Engineer: The target is the CBM21 domain of rabbit protein phosphatase 1 regulatory subunit 3A, and the binder is an antibody Fv.

Target: QLQVQKAMLESTEYVPGSTSMKGIIRVLNISFEKLVYVRMSLDDWQTHYDILAEYVPNSCDGETDQFSFKISLVPPYQKDGSKVEFCIRYETSVGTFWSNNNGTNYTLV

Starting design: VH: QVQLQQSGPRLVRPSQTLSLTCAISGDSITSSLGYWSWIRQSPSRGLEWLGRTYYRDGWTNDYAVSVKSRITVNPDTSRNQFTLQLNSVTPEDTALYYCARNLIIYSSLYFGYWGQGTLVTVSS VL: QSALTQPASVSGSPGQSITISCTGTSSDIGSYNYVTWYQQHPDKAPKVLLYYVSNRPSGVSSRFSGSKSGNTASLTISGLQAEDQADYHCSSYAISEPAVFGGGTKLTVL

Predicted complex (target, then binder):
Amino acid sequence: QLQVQKAMLESTEYVPGSTSMKGIIRVLNISFEKLVYVRMSLDDWQTHYDILAEYVPNSCDGETDQFSFKISLVPPYQKDGSKVEFCIRYETSVGTFWSNNNGTNYTLV
Amino acid sequence: QVQLQQSGPRLVRPSQTLSLTCAISGDSITSSLGYWSWIRQSPSRGLEWLGRTYYRDGWTNDYAVSVKSRITVNPDTSRNQFTLQLNSVTPEDTALYYCARNLIIYSSLYFGYWGQGTLVTVSS
Amino acid sequence: QSALTQPASVSGSPGQSITISCTGTSSDIGSYNYVTWYQQHPDKAPKVLLYYVSNRPSGVSSRFSGSKSGNTASLTISGLQAEDQADYHCSSYAISEPAVFGGGTKLTVL
């Protein structure tokens, strides 16, 4: 999956009652310059937000790098019963790559 | 080596549309990793990002909440330039307007290339 | 709402060190290390001094250093020189906005 989409969600962390959710994205090291965005929606894609993920220092193993992101769980970004869907946009000098969960968006709730 | 050259009128009447153009040399407006922004500067508000346009799998625009009801940023691929249109201006829109392109160092980005600036006065 | 707060002005004598603060919120500086400092001389466009809190682009003097703690970033200029007299702007990535800026700080070198 990583070899096809060039990026993938590796892990998420959410503690009930917390003000945010965190995630780790793994990307192929195919470009010196890299931008990793999480595109998320709370309203079935009527609107979206782009959240810039941050490089995790010293995560490079030669073939991959890790990026972290944080999604706010306080209003206006989250309400009771809200479904959070997201996908990953990986921008490189050789192209832009989108990553999802095998044809569907990643989901939290 | 990217250079941004601005043009457009310096005086605009209230309620009219402010329109500025930024011509790009040394890069393509459709380049990967490129984001093409308008930023303005006034004594009362300092620097203020207004919006951007960029091409990935199609054109996308992002606009600051403060102006999103009045702003349009239009790319022009054939002329390798992009424009700012800000509708219904008031004297509070008087500012020094810059176009800018990001620069990326590894995974960090900032505004590395700036146009020369255009002071636009909104007055009757 | 992600306005960053900077002091309106600071001053120092040649050879001294000064620090300019930039305070934001948990939605920008508190959550991201995408903090940039720009130097702007009169009638010139801003020029990057620091990115990613503390990294200097090629050609920027090691007299410029940066740090961040909580919601506050700091630019420190050591060994002040006359040419450091300029306006200084901080910016940060905020959620769904590529940059929010501080109001700017005018540095006067006495």

Where is the site?

Analyst: It spans strands and loops, with hydrophobic Leu35, Leu52 and Tyr77 among charged Glu54, Arg89 and Glu91. Binder residues are marked heavy or light, numbered sequentially along each chain; all others are the target's. Every structure and binding effect here is a computational prediction, not a measurement.

Engineer: Does heavy Leu33Ile + heavy Tyr35Arg + light Tyr34Thr reduce the hold on the target?

Analyst: No, the predicted hold is about the same, so the start remains the incumbent, our best design so far. In CDR-H1, heavy Arg35 gives up hydrogen bonds to Arg89 and Glu91, while heavy Ile33 trades Glu91 for Lys34 and Leu35. Light Thr34 loses steady contact. The pose shifts, perhaps compensating.

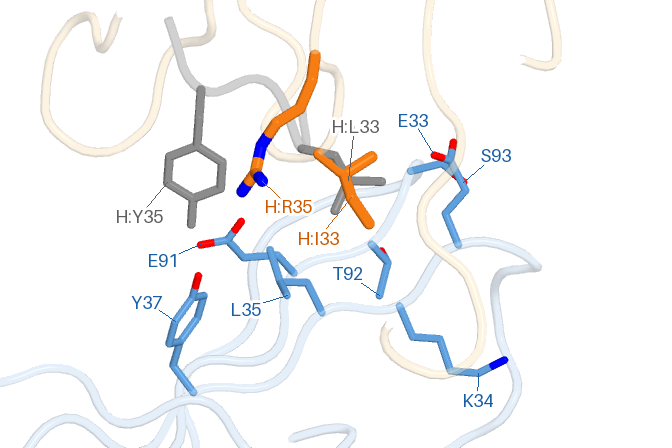
Heavy Leu33Ile + heavy Tyr35Arg near Leu35 and Glu91, with old side chains gray, new ones orange and target residues blue. Only one of the repeated predictions is pictured each time, with dashes for its possible hydrogen bonds; the text goes by what most predictions agree on, which may be fewer bonds.

Engineer: Against the incumbent, does heavy Tyr106Arg + light Ser27Met + light Ser31Gly improve binding?

Analyst: Yes, predicted binding improves, and this mutant becomes the incumbent. Heavy Arg106 in CDR-H3 keeps the backbone hydrogen bond to Lys34, exchanging Tyr55 and Asp65 for Phe32. In CDR-L1, light Met27 reaches Tyr77, and light Gly31 only grazes Lys70. No single edit can take the credit.

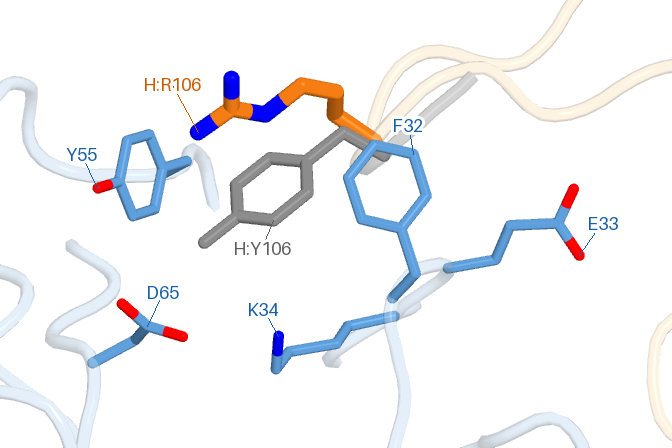
Heavy Tyr106Arg with Phe32, Lys34, Tyr55 and Asp65.

Engineer: Say whether heavy Arg56His + light Tyr34Val + light Tyr52His raises binding.

Analyst: It doesn't; predicted binding is flat. Heavy His56 in CDR-H2 replaces a salt bridge to Glu91 with a hydrogen bond. Light Val34 keeps only Leu52, and light His52 loses the hydrogen bond to Glu54. A new bond from heavy Tyr54 to Arg89 may offset these losses.

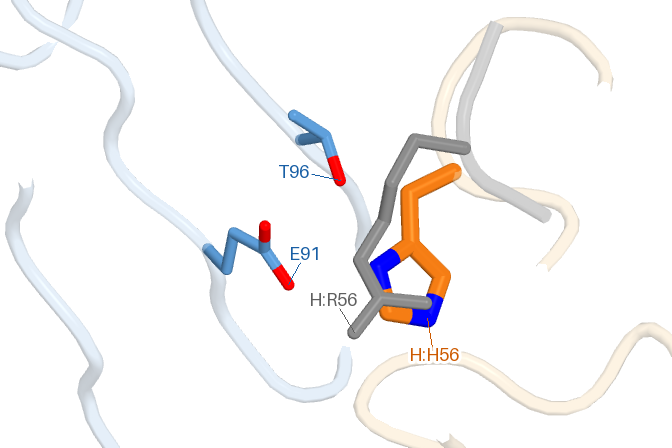
Heavy Arg56His with Glu91 and Thr96.

Engineer: Does heavy Arg56Tyr + light Tyr34Met weaken the hold?

Analyst: Yes, the predicted hold is far weaker. The edits remove the charge paired with Glu91 and the ring lying against Leu52 and Glu54. No reliable pose emerges, so the new contacts are unknown.

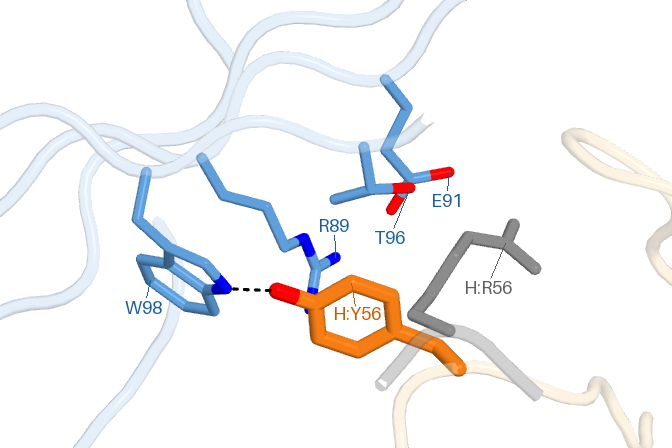
Heavy Arg56Tyr with Arg89, Glu91, Thr96 and Trp98.

Engineer: Does heavy Tyr35Ile + heavy Arg56Tyr + heavy Arg106His improve on the incumbent?

Analyst: No, computed binding declines sharply, again without a trustworthy pose. Heavy Tyr35 and heavy Arg56 both bond to Glu91, so replacing them plausibly hurts. Both collapses share heavy Arg56Tyr, but neither isolates it.

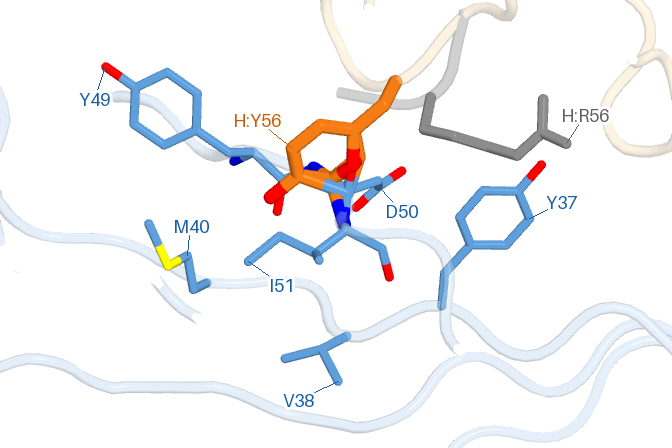
Heavy Arg56Tyr, with the old binder laid onto the new pose, near Tyr37, Tyr49 and Asp50.

Engineer: Say whether light Ser96Ile raises binding.

Analyst: It doesn't; modelled binding is level. Either side chain at this CDR-L3 position merely brushes Tyr77, while neighbouring light Ile95 moves from Tyr77 to Tyr49.

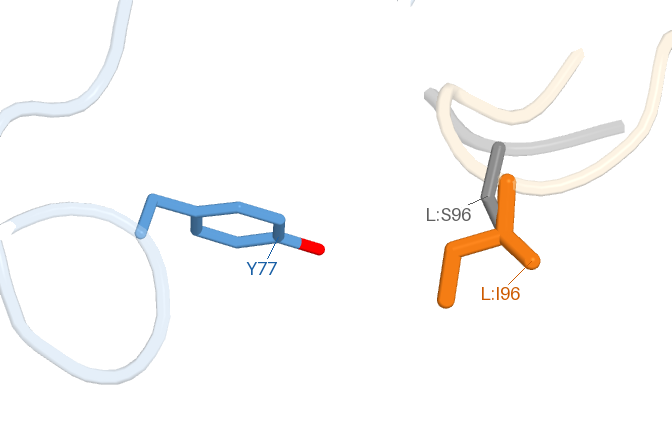
Light Ser96Ile with Tyr77.

Engineer: Does heavy Tyr35His loosen the hold?

Analyst: Yes, the predicted hold is reduced. The tyrosine rests against Tyr37 and hydrogen-bonds to Tyr37, Arg89 and Glu91, whereas histidine makes only glancing contacts. It is probably too short to stand in for that hydroxyl.

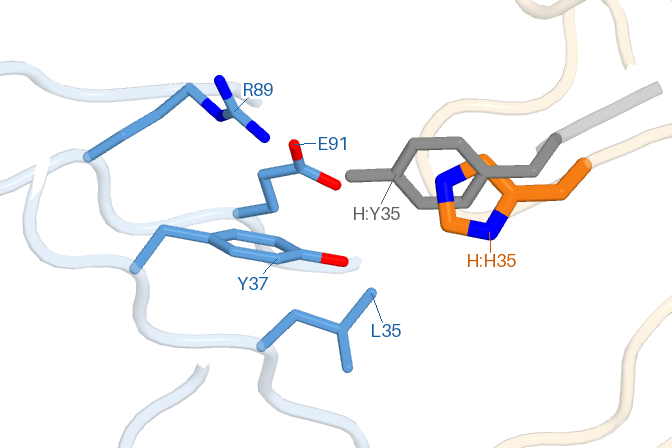
Heavy Tyr35His with Leu35, Tyr37, Arg89 and Glu91.

Engineer: Compared with the incumbent, does the light Gly31Glu mutant bind better?

Analyst: No, predicted binding falls steeply. Glycine only skims Lys70, glutamate finds no stable partner, and the pose shifts. The loop may tolerate bulk or negative charge poorly here, though the contacts don't establish why.

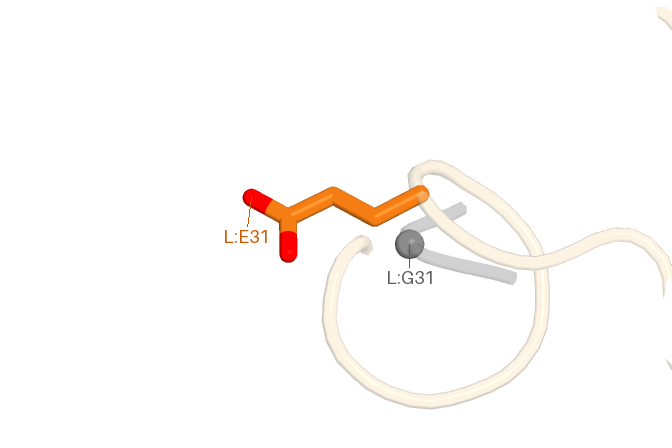
Light Gly31Glu, with the old binder laid onto the new pose and no target residue close enough to draw.

Engineer: Say whether light Tyr34Phe raises binding.

Analyst: It does in the prediction, making this the incumbent. This CDR-L1 ring stays against Leu52 and Glu54, and now packs against Ala53 instead of hydrogen-bonding to its backbone. Heavy Ser107 and light Tyr32 gain bonds to the backbones of Tyr55 and Lys70, respectively. Dropping the hydroxyl may let the interface settle better.

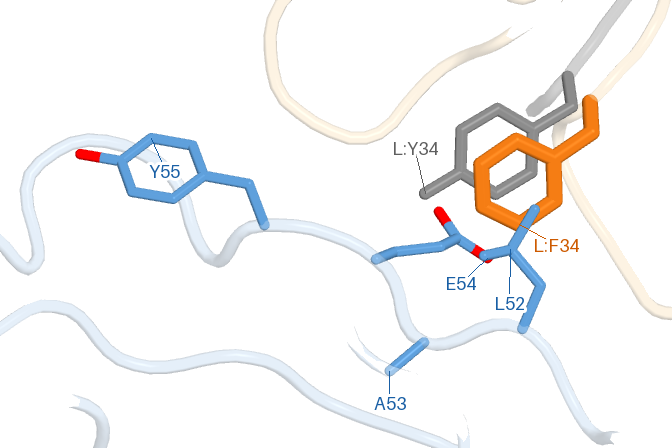
Light Tyr34Phe with Leu52, Ala53 and Glu54.

Engineer: Does heavy Arg106Tyr + light Ile95Ala reduce the hold?

Analyst: Yes, the computed hold weakens. Heavy Arg106 leans on Tyr55 in the incumbent, but tyrosine hardly reaches it. Light Ala95 loses isoleucine's contact with Tyr77. Either loss of packing could be responsible.

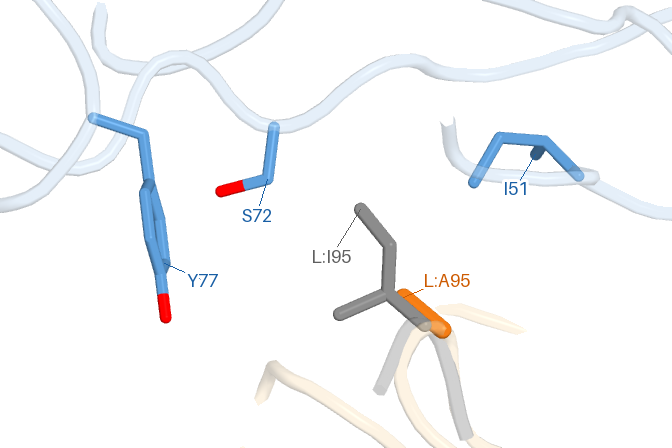
Light Ile95Ala with Ile51, Ser72 and Tyr77.

Engineer: Does light Met27Ser improve binding over the incumbent?

Analyst: No, predicted binding is on a par, and methionine stays. Serine gives up contact with Ser72 and Tyr77, suggesting that this packing is dispensable here.

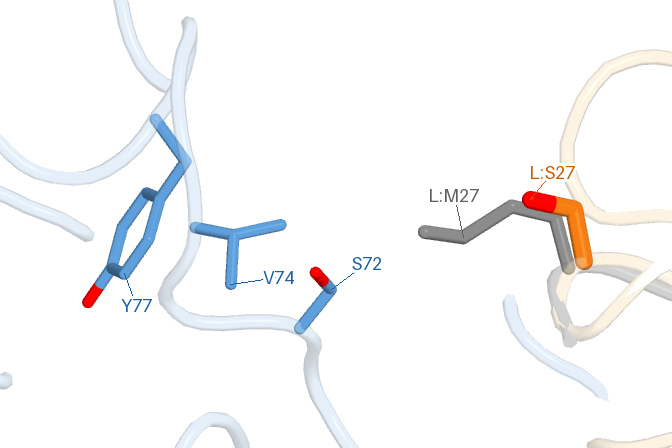
Light Met27Ser with Ser72, Val74 and Tyr77.

Engineer: Say whether heavy Arg106Tyr + light Met27Ser + light Ile95Gly raises binding.

Analyst: It doesn't; it lowers predicted binding slightly. Both light edits remove packing against Tyr77. Heavy Tyr106 leaves Tyr55 but gains Phe32 and a backbone hydrogen bond with Lys34, which may soften the loss.

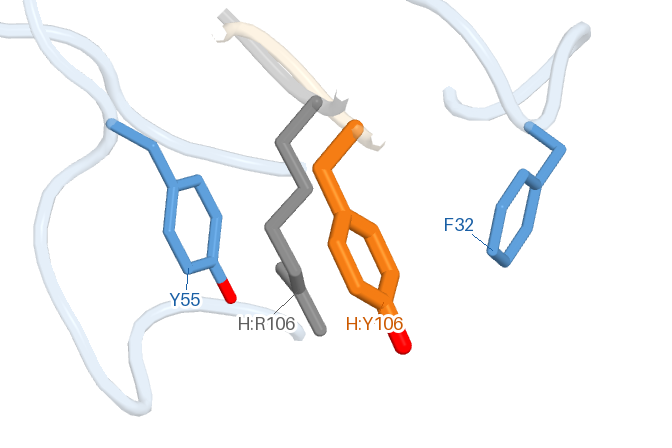
Heavy Arg106Tyr with Phe32 and Tyr55.

Engineer: Does heavy Ser108Val + light Ser96Ile weaken the hold?

Analyst: No, the predicted hold becomes slightly firmer, and both edits join the incumbent. Light Ile96 now settles against Tyr77, which serine only brushes. Heavy position 108 has no lasting contact either way, though adjacent heavy Ser107 switches its hydrogen bond from Tyr55 to Lys34. Light Ser96Ile alone is neutral in an earlier incumbent, so the gain may depend on the valine or the background.

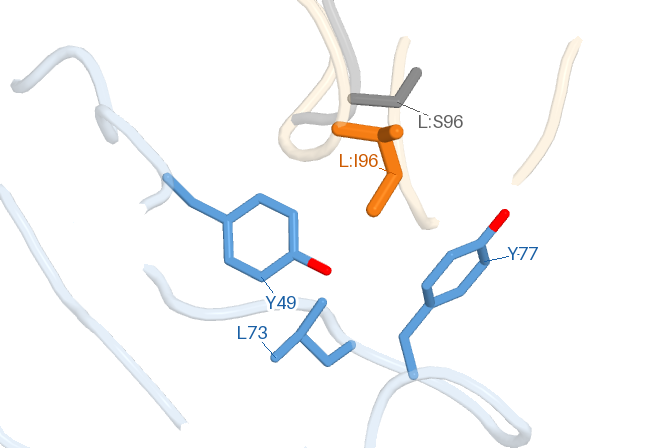
Light Ser96Ile with Tyr49, Leu73 and Tyr77.

Engineer: Against the incumbent, does light Ala99Tyr improve binding?

Analyst: No, modelled binding declines. Neither residue at this CDR-L3 position steadily contacts the target, yet heavy Tyr35 loses its hydrogen bond to Arg89. The added bulk may act indirectly, by disturbing nearby loops.

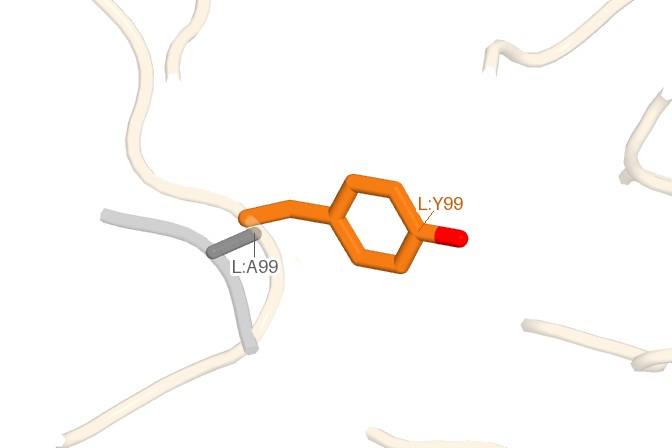
Light Ala99Tyr, with no target residue close enough to draw.

Engineer: Which design is best overall?

Analyst: The one carrying heavy Tyr106Arg + heavy Ser108Val + light Ser27Met + light Ser31Gly + light Tyr34Phe + light Ser96Ile. Its predicted binding is far better than the start's, with a confidently modelled interface.

Final design: VH: QVQLQQSGPRLVRPSQTLSLTCAISGDSITSSLGYWSWIRQSPSRGLEWLGRTYYRDGWTNDYAVSVKSRITVNPDTSRNQFTLQLNSVTPEDTALYYCARNLIIRSVLYFGYWGQGTLVTVSS VL: QSALTQPASVSGSPGQSITISCTGTSMDIGGYNFVTWYQQHPDKAPKVLLYYVSNRPSGVSSRFSGSKSGNTASLTISGLQAEDQADYHCSSYAIIEPAVFGGGTKLTVL

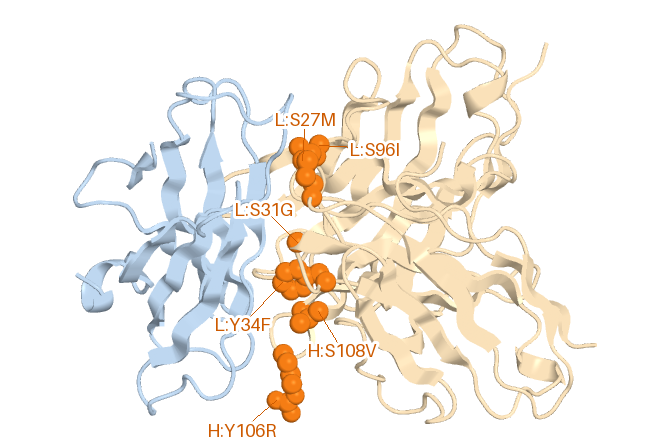
The final complex, target pale blue and binder pale orange, with side chains that differ from the start as orange spheres.

Engineer: What does this target want from a binder?

Analyst: The predictions favor tyrosine at heavy 35, bonding to Arg89 and Glu91, and phenylalanine at light 34, lying on Leu52 and Glu54. Single edits support both. Combined edits suggest, less firmly, arginine at heavy 56 for Glu91, arginine at heavy 106 near Glu33, and isoleucines at light 95 and 96 against the hydrophobic patch of Ile51, Leu73 and Tyr77. Light 27 accepts methionine or serine.

They also favor small residues at light 31 and 99, despite little direct contact. They disfavor glutamate at light 31, tyrosine at light 99, histidine at heavy 35 and, probably, tyrosine at heavy 56.